# A minibinder against a Streptomycetaceae DUF3224 domain

This site asks a binder to cover aromatic and aliphatic side chains on a set of β-strands while also meeting loops rich in glycine, acidic residues and polar backbone groups. The target is a DUF3224 domain-containing protein from Streptomycetaceae, and the binder is a 79-residue helical miniprotein.

Target sequence: MPECTDGSFTCKDWQESVVAGEEGGARLARATVINAFTGVITAAETACTYSISYAADGTGAFSGFERCEGTVDGREGTFVLREWGTFDTTGTVHCSLEVLPGSAGGGLAGLRGTGAYTASPGETSISYTFDGSFAAG

Starting binder: DSVDLAQDLMLRIVRKYMPEFYRKLRRLVRAYRRNPGDKGIAEALIEHIEEIEAAMNPGPQSFPLVFFAFRIKKVARRQ

Here is the predicted structure of the unmutated complex.
């Protein structure tokens, strides 16, 4: 069990495109981004994808998956985070994180866990929490 | 109008999180509101918003700005 439940990540190479919807209004979009995690999760270059719904009033929701290759609690392996969240007109983004059941491999086999992040537009890195454990095998 | 709301929200967020862009954005939004048919003002506003977009952090923290920037530019282009 890791004693640290905190960390941060930075992002690069955000790419976003419109899938459907009105130009300048409500629309469905798709994005990819590469993240670097430090802290309780260490992963140098993740692969993250989001599906995004922008509502007409400036609020929205998103969900996605993030494949991580790296280290948790001294064990090295791979896993997928399932992510979902919202953004509102205050400028705050809220996201929940969960290890996708059955996705962990290598030294991380049996990894389970949940976490979250809250992000604001001015942050160059985003703080997250993650509380993980390993299923008995 | 919903574009006025988007302009106000973008100004609030930029003032707080990207203050180096705030004074020019405020000036251009005010000029645009006074004369939305002026193509020079509209083009200057679009250009400044594109400068803000280029300076935004490249991750989920920028979701709120993406929507407002897109909406303001769409309306200014139609003018």
């Amino acid at each position: 069990m890791p004693e640290c439940t905190d960390g941060s990540f930075t992002c690069k190479d955000w790419q976003e495109s419109v899938v459907a919807g009105e130009e300048g209004g409500a629309r469905l979009a798709r994005a990819t981004v590469i993240n670097a995690f430090t802290g309780v999760i260490t992963a140098a270059e993740t692969a993250c994808t989001y599906s995004i719904s922008y509502a007409a009033d400036g609020t929205g929701a998103f969900s996605g998956f993030e494949r991580c290759e790296g280290t948790v609690d001294g064990r090295e392996g791979t896993f997928v985070l399932r992510e979902w969240g919202t953004f509102d007109t205050t400028g705050t983004v809220h996201c929940s994180l969960e290890v996708l059941p059955g996705s962990a491999g290598g030294g991380l086999a049996g990894l389970r866990g949940t976490g979250a992040y809250t992000a604001s537009p001015g942050e160059t890195s985003i703080s997250y929490t993650f509380d993980g454990s390993f299923a008995a095998g | 109008d919903s574009v006025d709301l988007a302009q106000d929200l973008m100004l609030r967020i930029v003032r707080k999180y990207m203050p180096e862009f705030y004074r020019k954005l405020r000036r251009l939004v005010r000029a645009y509101r006074r004369n939305p048919g002026d193509k020079g003002i509209a083009e200057a506003l679009i250009e400044h918003i594109e400068e803000i977009e280029a300076a935004m952090n490249p991750g989920p923290q920028s979701f709120p700005l993406v929507f407002f920037a897109f909406r303001i530019k769409k309306v200014a282009r139609r003018q």

The structures and binding effects described here may be plausible, but all are computed and none is measured. Each variant is compared with the reference, meaning the best design up to that point.

## The loop before helix 4 and the helix face

Q61V changes a binder loop glutamine that lies against target A119, S120, P121 and I126 and hydrogen-bonds to the backbone of E123. Compared with the reference, it produces far looser predicted binding. The binder can no longer be placed reliably, perhaps because valine lacks both the reach and the amide for that bond.

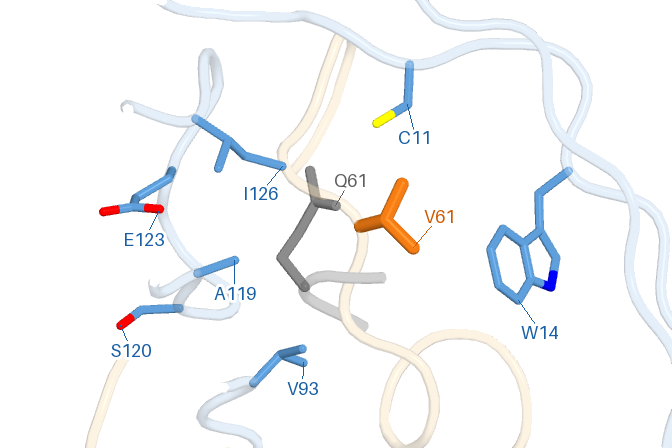
Q61V near target S120, E123 and I126, with the old side chain gray, the new one orange and target residues blue. The close-ups each come from a single predicted structure, whose polar contacts are dashed; the text follows the consensus of the predictions, so the two can differ.

V66R replaces a valine on binder helix 4 that touches target Y54. Predicted affinity improves, and this variant becomes the reference. R66 rests against target W14, and binder P58 picks up target C11 and K12, while binder L9, I13 and P64 lose target T89, G91 and V93, respectively. A long cationic side chain plausibly suits the tryptophan ring.

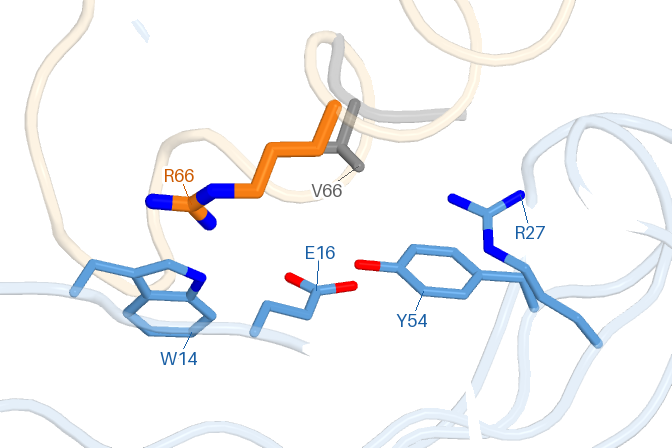
V66R with target W14, E16, R27 and Y54.

P64E alters a proline early in helix 4 that touches target G91. Carrying it, the binder is predicted to be severely impaired, and no dependable bound arrangement emerges. A larger, charged side chain may fit poorly here, especially near acidic target D88.

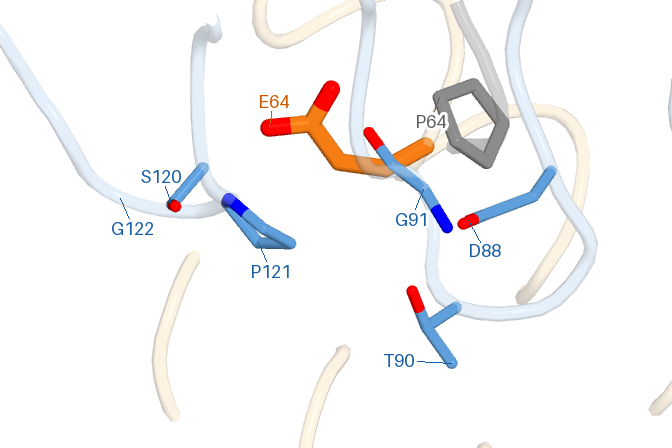
P64E with target D88, T90, G91 and P121.

Q61W puts an indole in place of the loop glutamine, which in this reference meets target P121, I126 and the E123 backbone. The computed call is that binding is sharply down. The model finds no convincing complex, suggesting that bulk cannot stand in for glutamine's slim shape and polar tip.

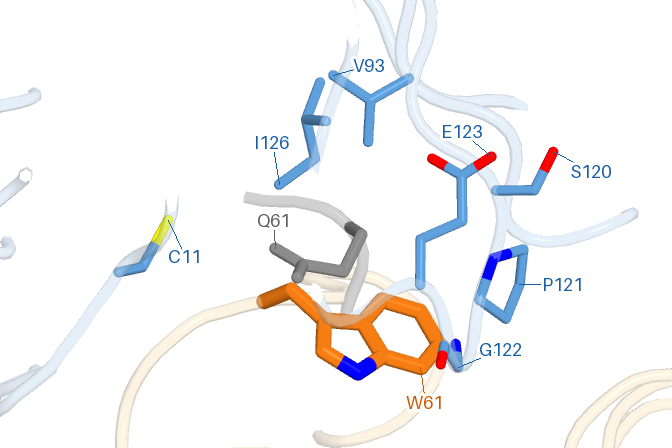
Q61W with target P121, E123 and I126.

F63H changes the helix 4 phenylalanine seated among target W14, I52, Y54, F62, F87 and V93. The prediction classes it as strongly affinity-reducing. H63 hydrogen-bonds to target Y54 but loses F62 and V93. The smaller, polar ring probably fills this hydrophobic pocket poorly, and new contacts from binder L9, I13 and N57 do not compensate.

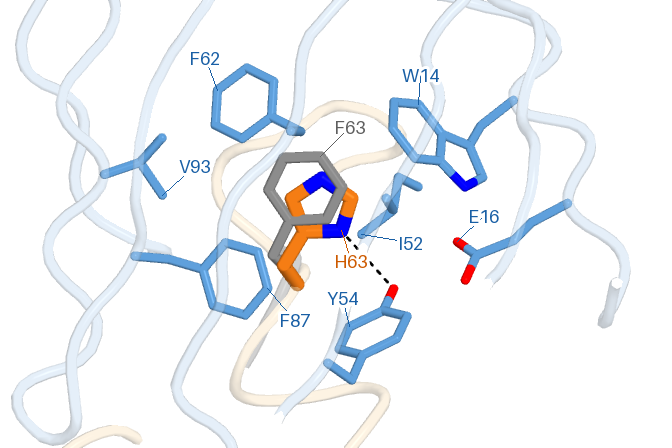
F63H among target W14, I52, Y54, F62, F87 and V93.

F67K replaces a helix 4 ring spread across target G25, R27, Y54, A56 and G58. It produces roughly equivalent modelled binding, so the reference keeps F67. Lysine still touches target Y54 and G58 and hydrogen-bonds to the backbone of A55 and T59, which may offset the lost ring contacts.

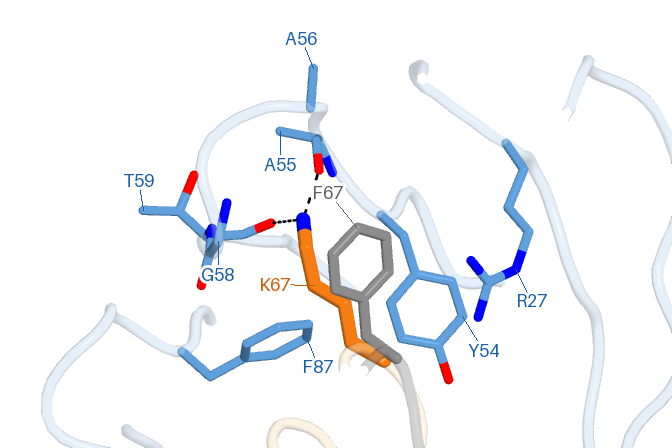
F67K with target R27, Y54, A55, G58 and T59.

N57A removes a binder loop amide that hydrogen-bonds to the target backbone at P121 and E123 and touches T124. Predicted affinity is maintained, and the change is not carried forward. A57 only grazes target E123, while binder L9 and I13 reach target T89 and T90. The lost bonds may be worth little more than bonds to water.

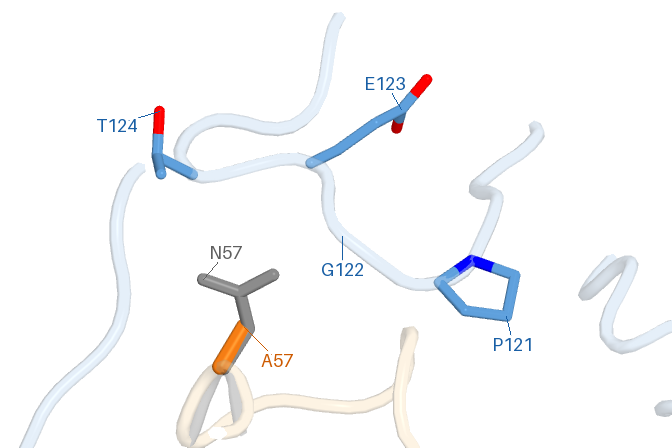
N57A beside target P121, G122, E123 and T124.

S62V changes a loop serine in only faint contact with target P121. With it, the binder is expected to be greatly impaired, and its position on the target becomes uncertain. The contacts do not explain this, though the loop's own shape may depend on a small or polar residue.

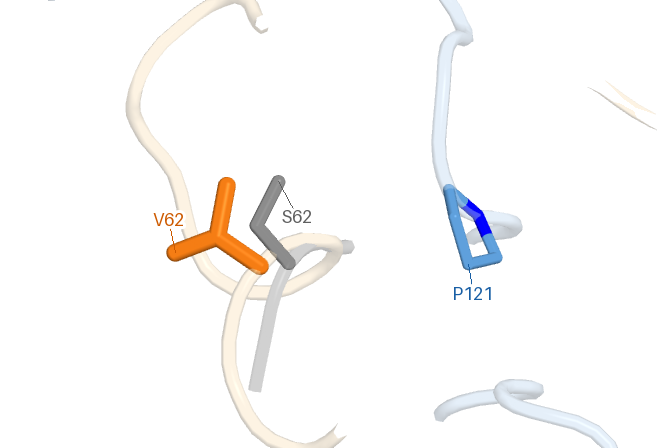
S62V beside target P121.

## Helix 1 and the surroundings of target W14

L9A shortens a helix 1 leucine that skims target D57 and T89. The call is flat predicted binding, and L9 stays. Alanine makes no lasting target contact, while binder F70 gains target G24. The leucine probably contributes little at this edge.

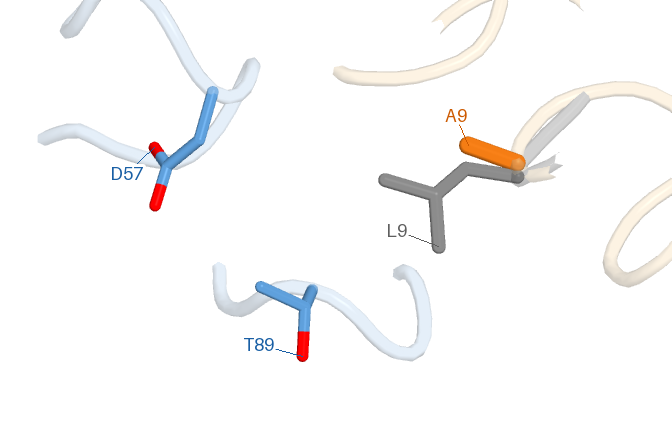
L9A with target D57 and T89.

R66I swaps the helix 4 arginine lying on target W14 for a branched hydrophobic residue. It is classed as affinity-reducing in the prediction. I66 only brushes target W14, E16, R27 and Y54, and binder P58 loses target C11 and K12. Like valine, isoleucine seems to lack the reach or charge that suits this spot.

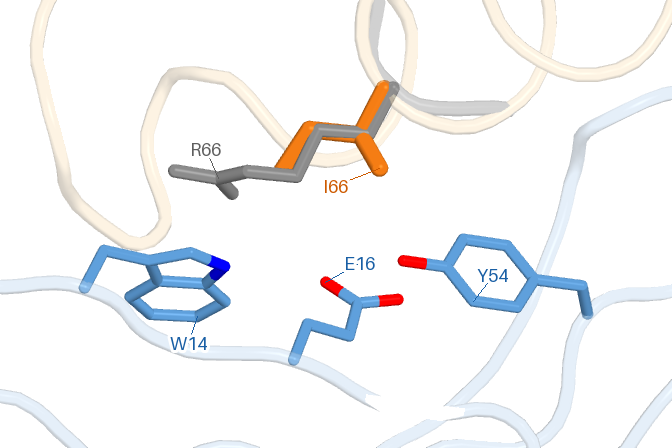
R66I with target W14, E16 and Y54.

G59V adds a side chain to a binder loop glycine that lightly contacts target C11 and W14. Against the reference, it produces much looser predicted binding. No well-defined complex results, possibly because valine crowds the target or strains the turn.

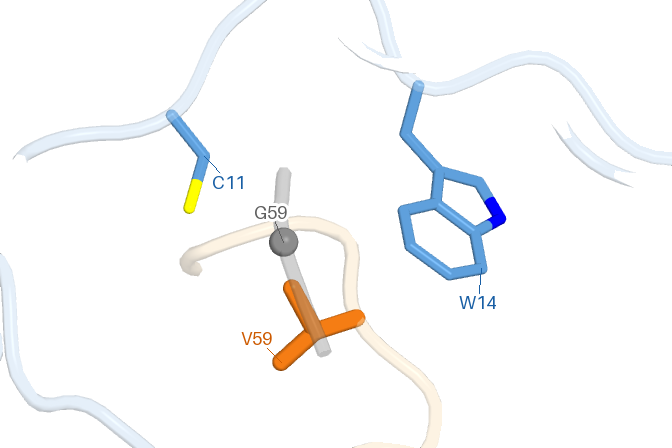
G59V with target C11 and W14.

G59W puts a large aromatic ring at the same position beside target C11 and W14. Computed affinity worsens greatly. The placement is again unreliable, consistent with a need for glycine's small size or backbone freedom.

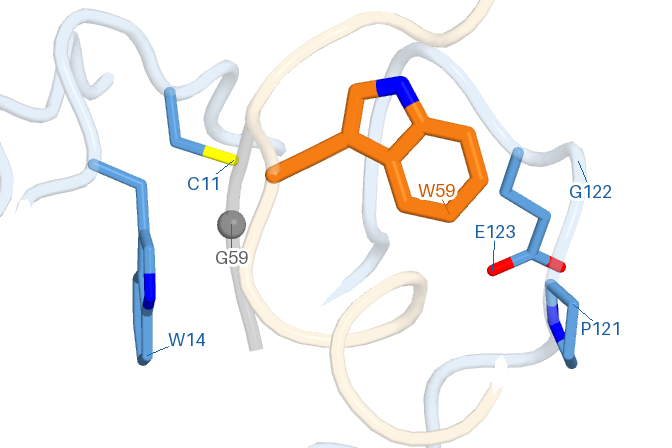
G59W with target C11, W14, P121 and E123.

F63W enlarges the binder ring held by target W14, I52, Y54, F62, F87 and V93. Carrying it, the binder is impaired in predicted binding. W63 keeps all those neighbours, adds target Y50 and hydrogen-bonds to Y54, so the contacts alone do not account for the loss. The indole may fit only with strain.

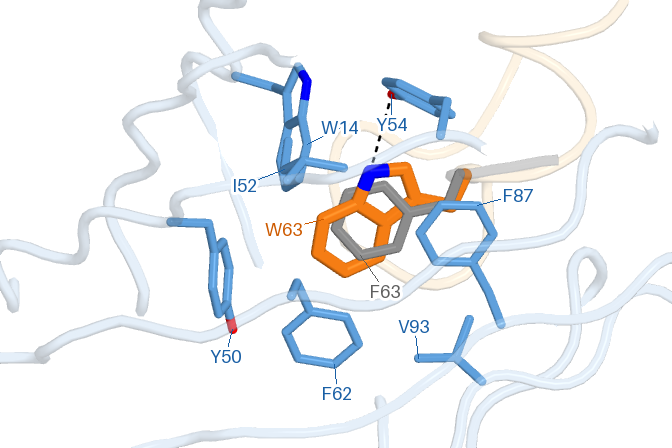
F63W among target W14, Y50, I52, Y54, F62 and F87.

## The target's flanking loops and central pocket

K74Y changes a lysine far along helix 4 that touches target E23. The predicted call is that binding is up, and Y74 joins R66 in the reference. Tyrosine hydrogen-bonds to target E23 and lies against E23 and G24. Binder F70, L9 and I13 gain target G24, T89 and T90, respectively, while binder P58 loses target C11. A flat ring may cover this glycine-containing loop better than a flexible lysine does.

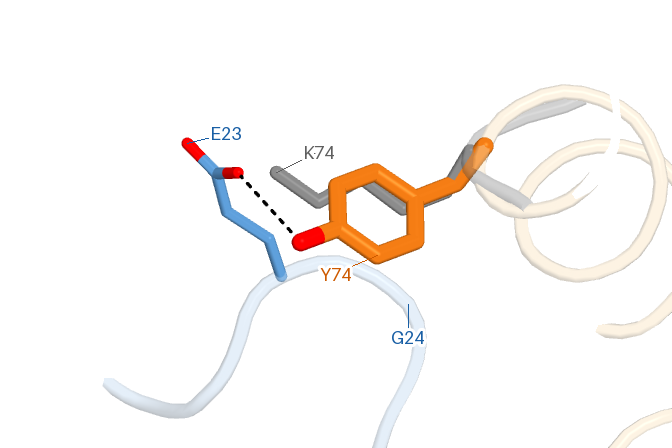
K74Y with target E23 and G24.

F63Y adds a hydroxyl to the binder ring now enclosed by target W14, I52, Y54, F62 and F87. Its predicted class is strongly affinity-reducing. The ring's neighbours are unchanged, although binder Y74 loses its hydrogen bond to target E23. A likely cost is burying a hydroxyl without a partner.

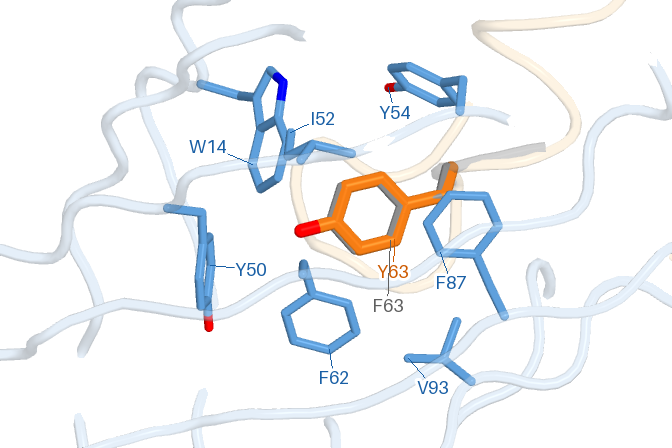
F63Y among target W14, I52, Y54, F62 and F87.

Q61L puts a nonpolar residue of similar size where the loop glutamine meets target P121, I126 and the E123 backbone. It produces far looser modelled binding than the reference, with no trustworthy binding mode. Taken with valine and tryptophan, this points to the amide's hydrogen bond as the probable requirement.

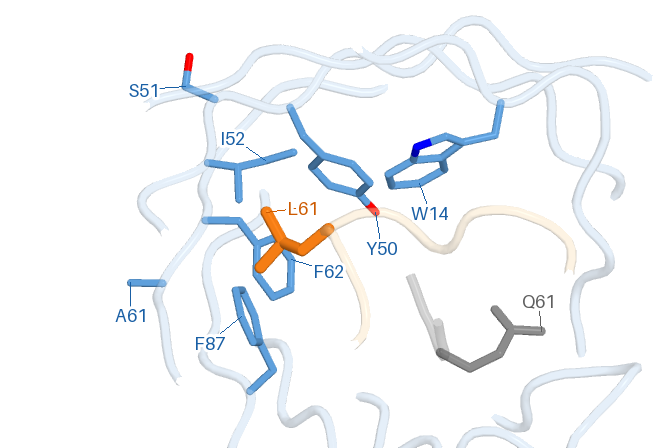
Q61L, laid onto the earlier design's pose, with target W14, Y50, I52, F62 and F87.

P64A replaces the helix 4 proline against target G91 with alanine. Predicted affinity improves greatly, and the change enters the reference. A64 makes only glancing contact with target F87, D88 and G91, and binder F68 gains target T89. These modest shifts hardly explain so large an effect. A small, neutral, helix-favoring residue may let the helix settle in a way that neither proline nor glutamate allows.

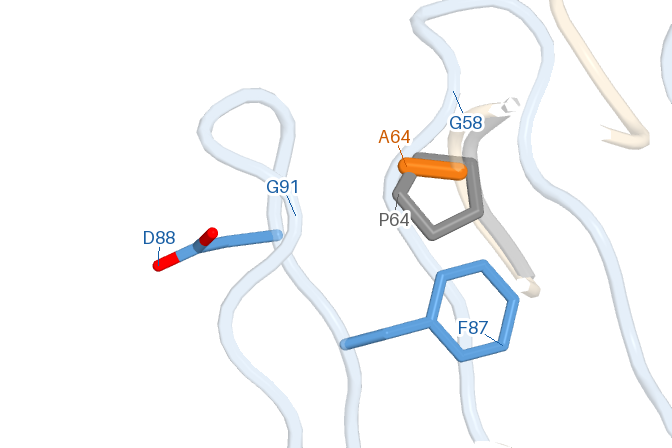
P64A with target G58, F87, D88 and G91.

Y17N changes a helix 1 tyrosine lying along target S120, P121 and G122. Carrying it, the binder is essentially unchanged in predicted binding, so Y17 stays. N17 keeps target P121 and G122 and hydrogen-bonds to the G122 backbone, perhaps making up for the missing ring. Binder P60 gains target W14, and binder F68 trades target T89 for D57.

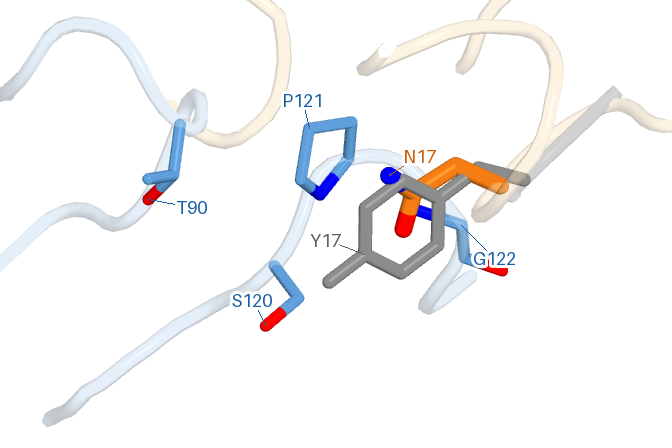
Y17N with target T90, S120, P121 and G122.

Y74H shrinks the helix 4 ring that now rests on target E23 and G24 without a hydrogen bond. The prediction classes it as affinity-neutral, and the reference retains Y74. Histidine covers the same residues and bonds to the target E23 backbone, suggesting that either polar ring can serve.

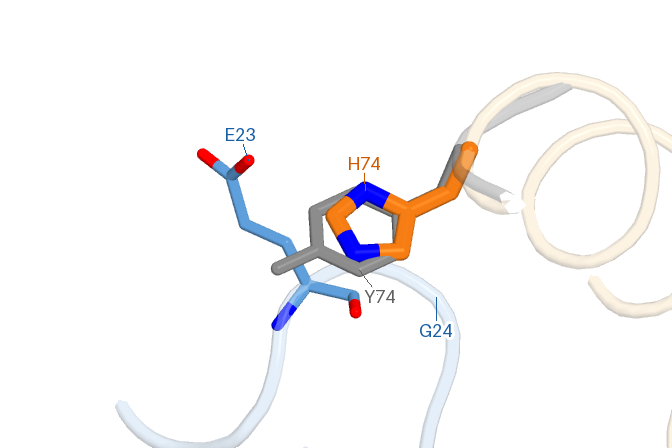
Y74H with target E23 and G24.

## The whole interface

The best design carries P64A, V66R and K74Y. It is predicted to bind far better than the start, and its interface is modelled with confidence.

Final binder: DSVDLAQDLMLRIVRKYMPEFYRKLRRLVRAYRRNPGDKGIAEALIEHIEEIEAAMNPGPQSFALRFFAFRIKYVARRQ

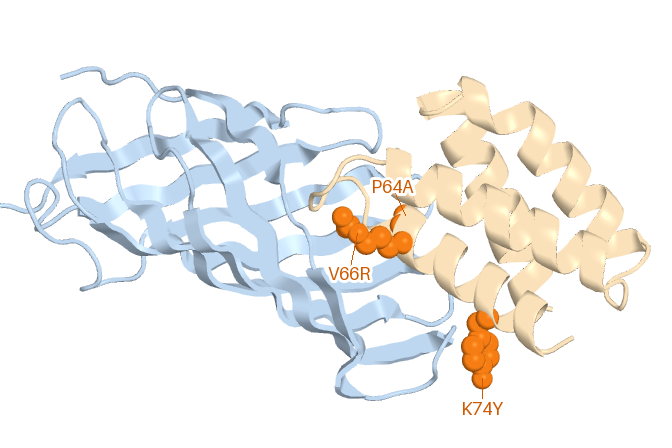
The final complex, with the target pale blue, the binder pale orange and the side chains that differ from the start as orange spheres.

The predictions favor an interface built on binder F63 and the loop just before it. The target's hydrophobic pocket prefers phenylalanine to a larger or more polar ring, even one that adds a hydrogen bond. In the binder loop, they favor Q61 bonded to the target E123 backbone, along with glycine at 59 and serine at 62. Hydrophobic replacements at these loop positions are best avoided, however slight the original contact looks.

On binder helix 4, the predictions favor alanine at 64 and strongly disfavor glutamate there. They prefer arginine at 66, against target W14, to a short branched side chain, and a polar ring at 74 over target E23 and G24. Binder positions 9, 17, 57 and 67 each tolerate the one substitution tried and appear to leave the most room for variation.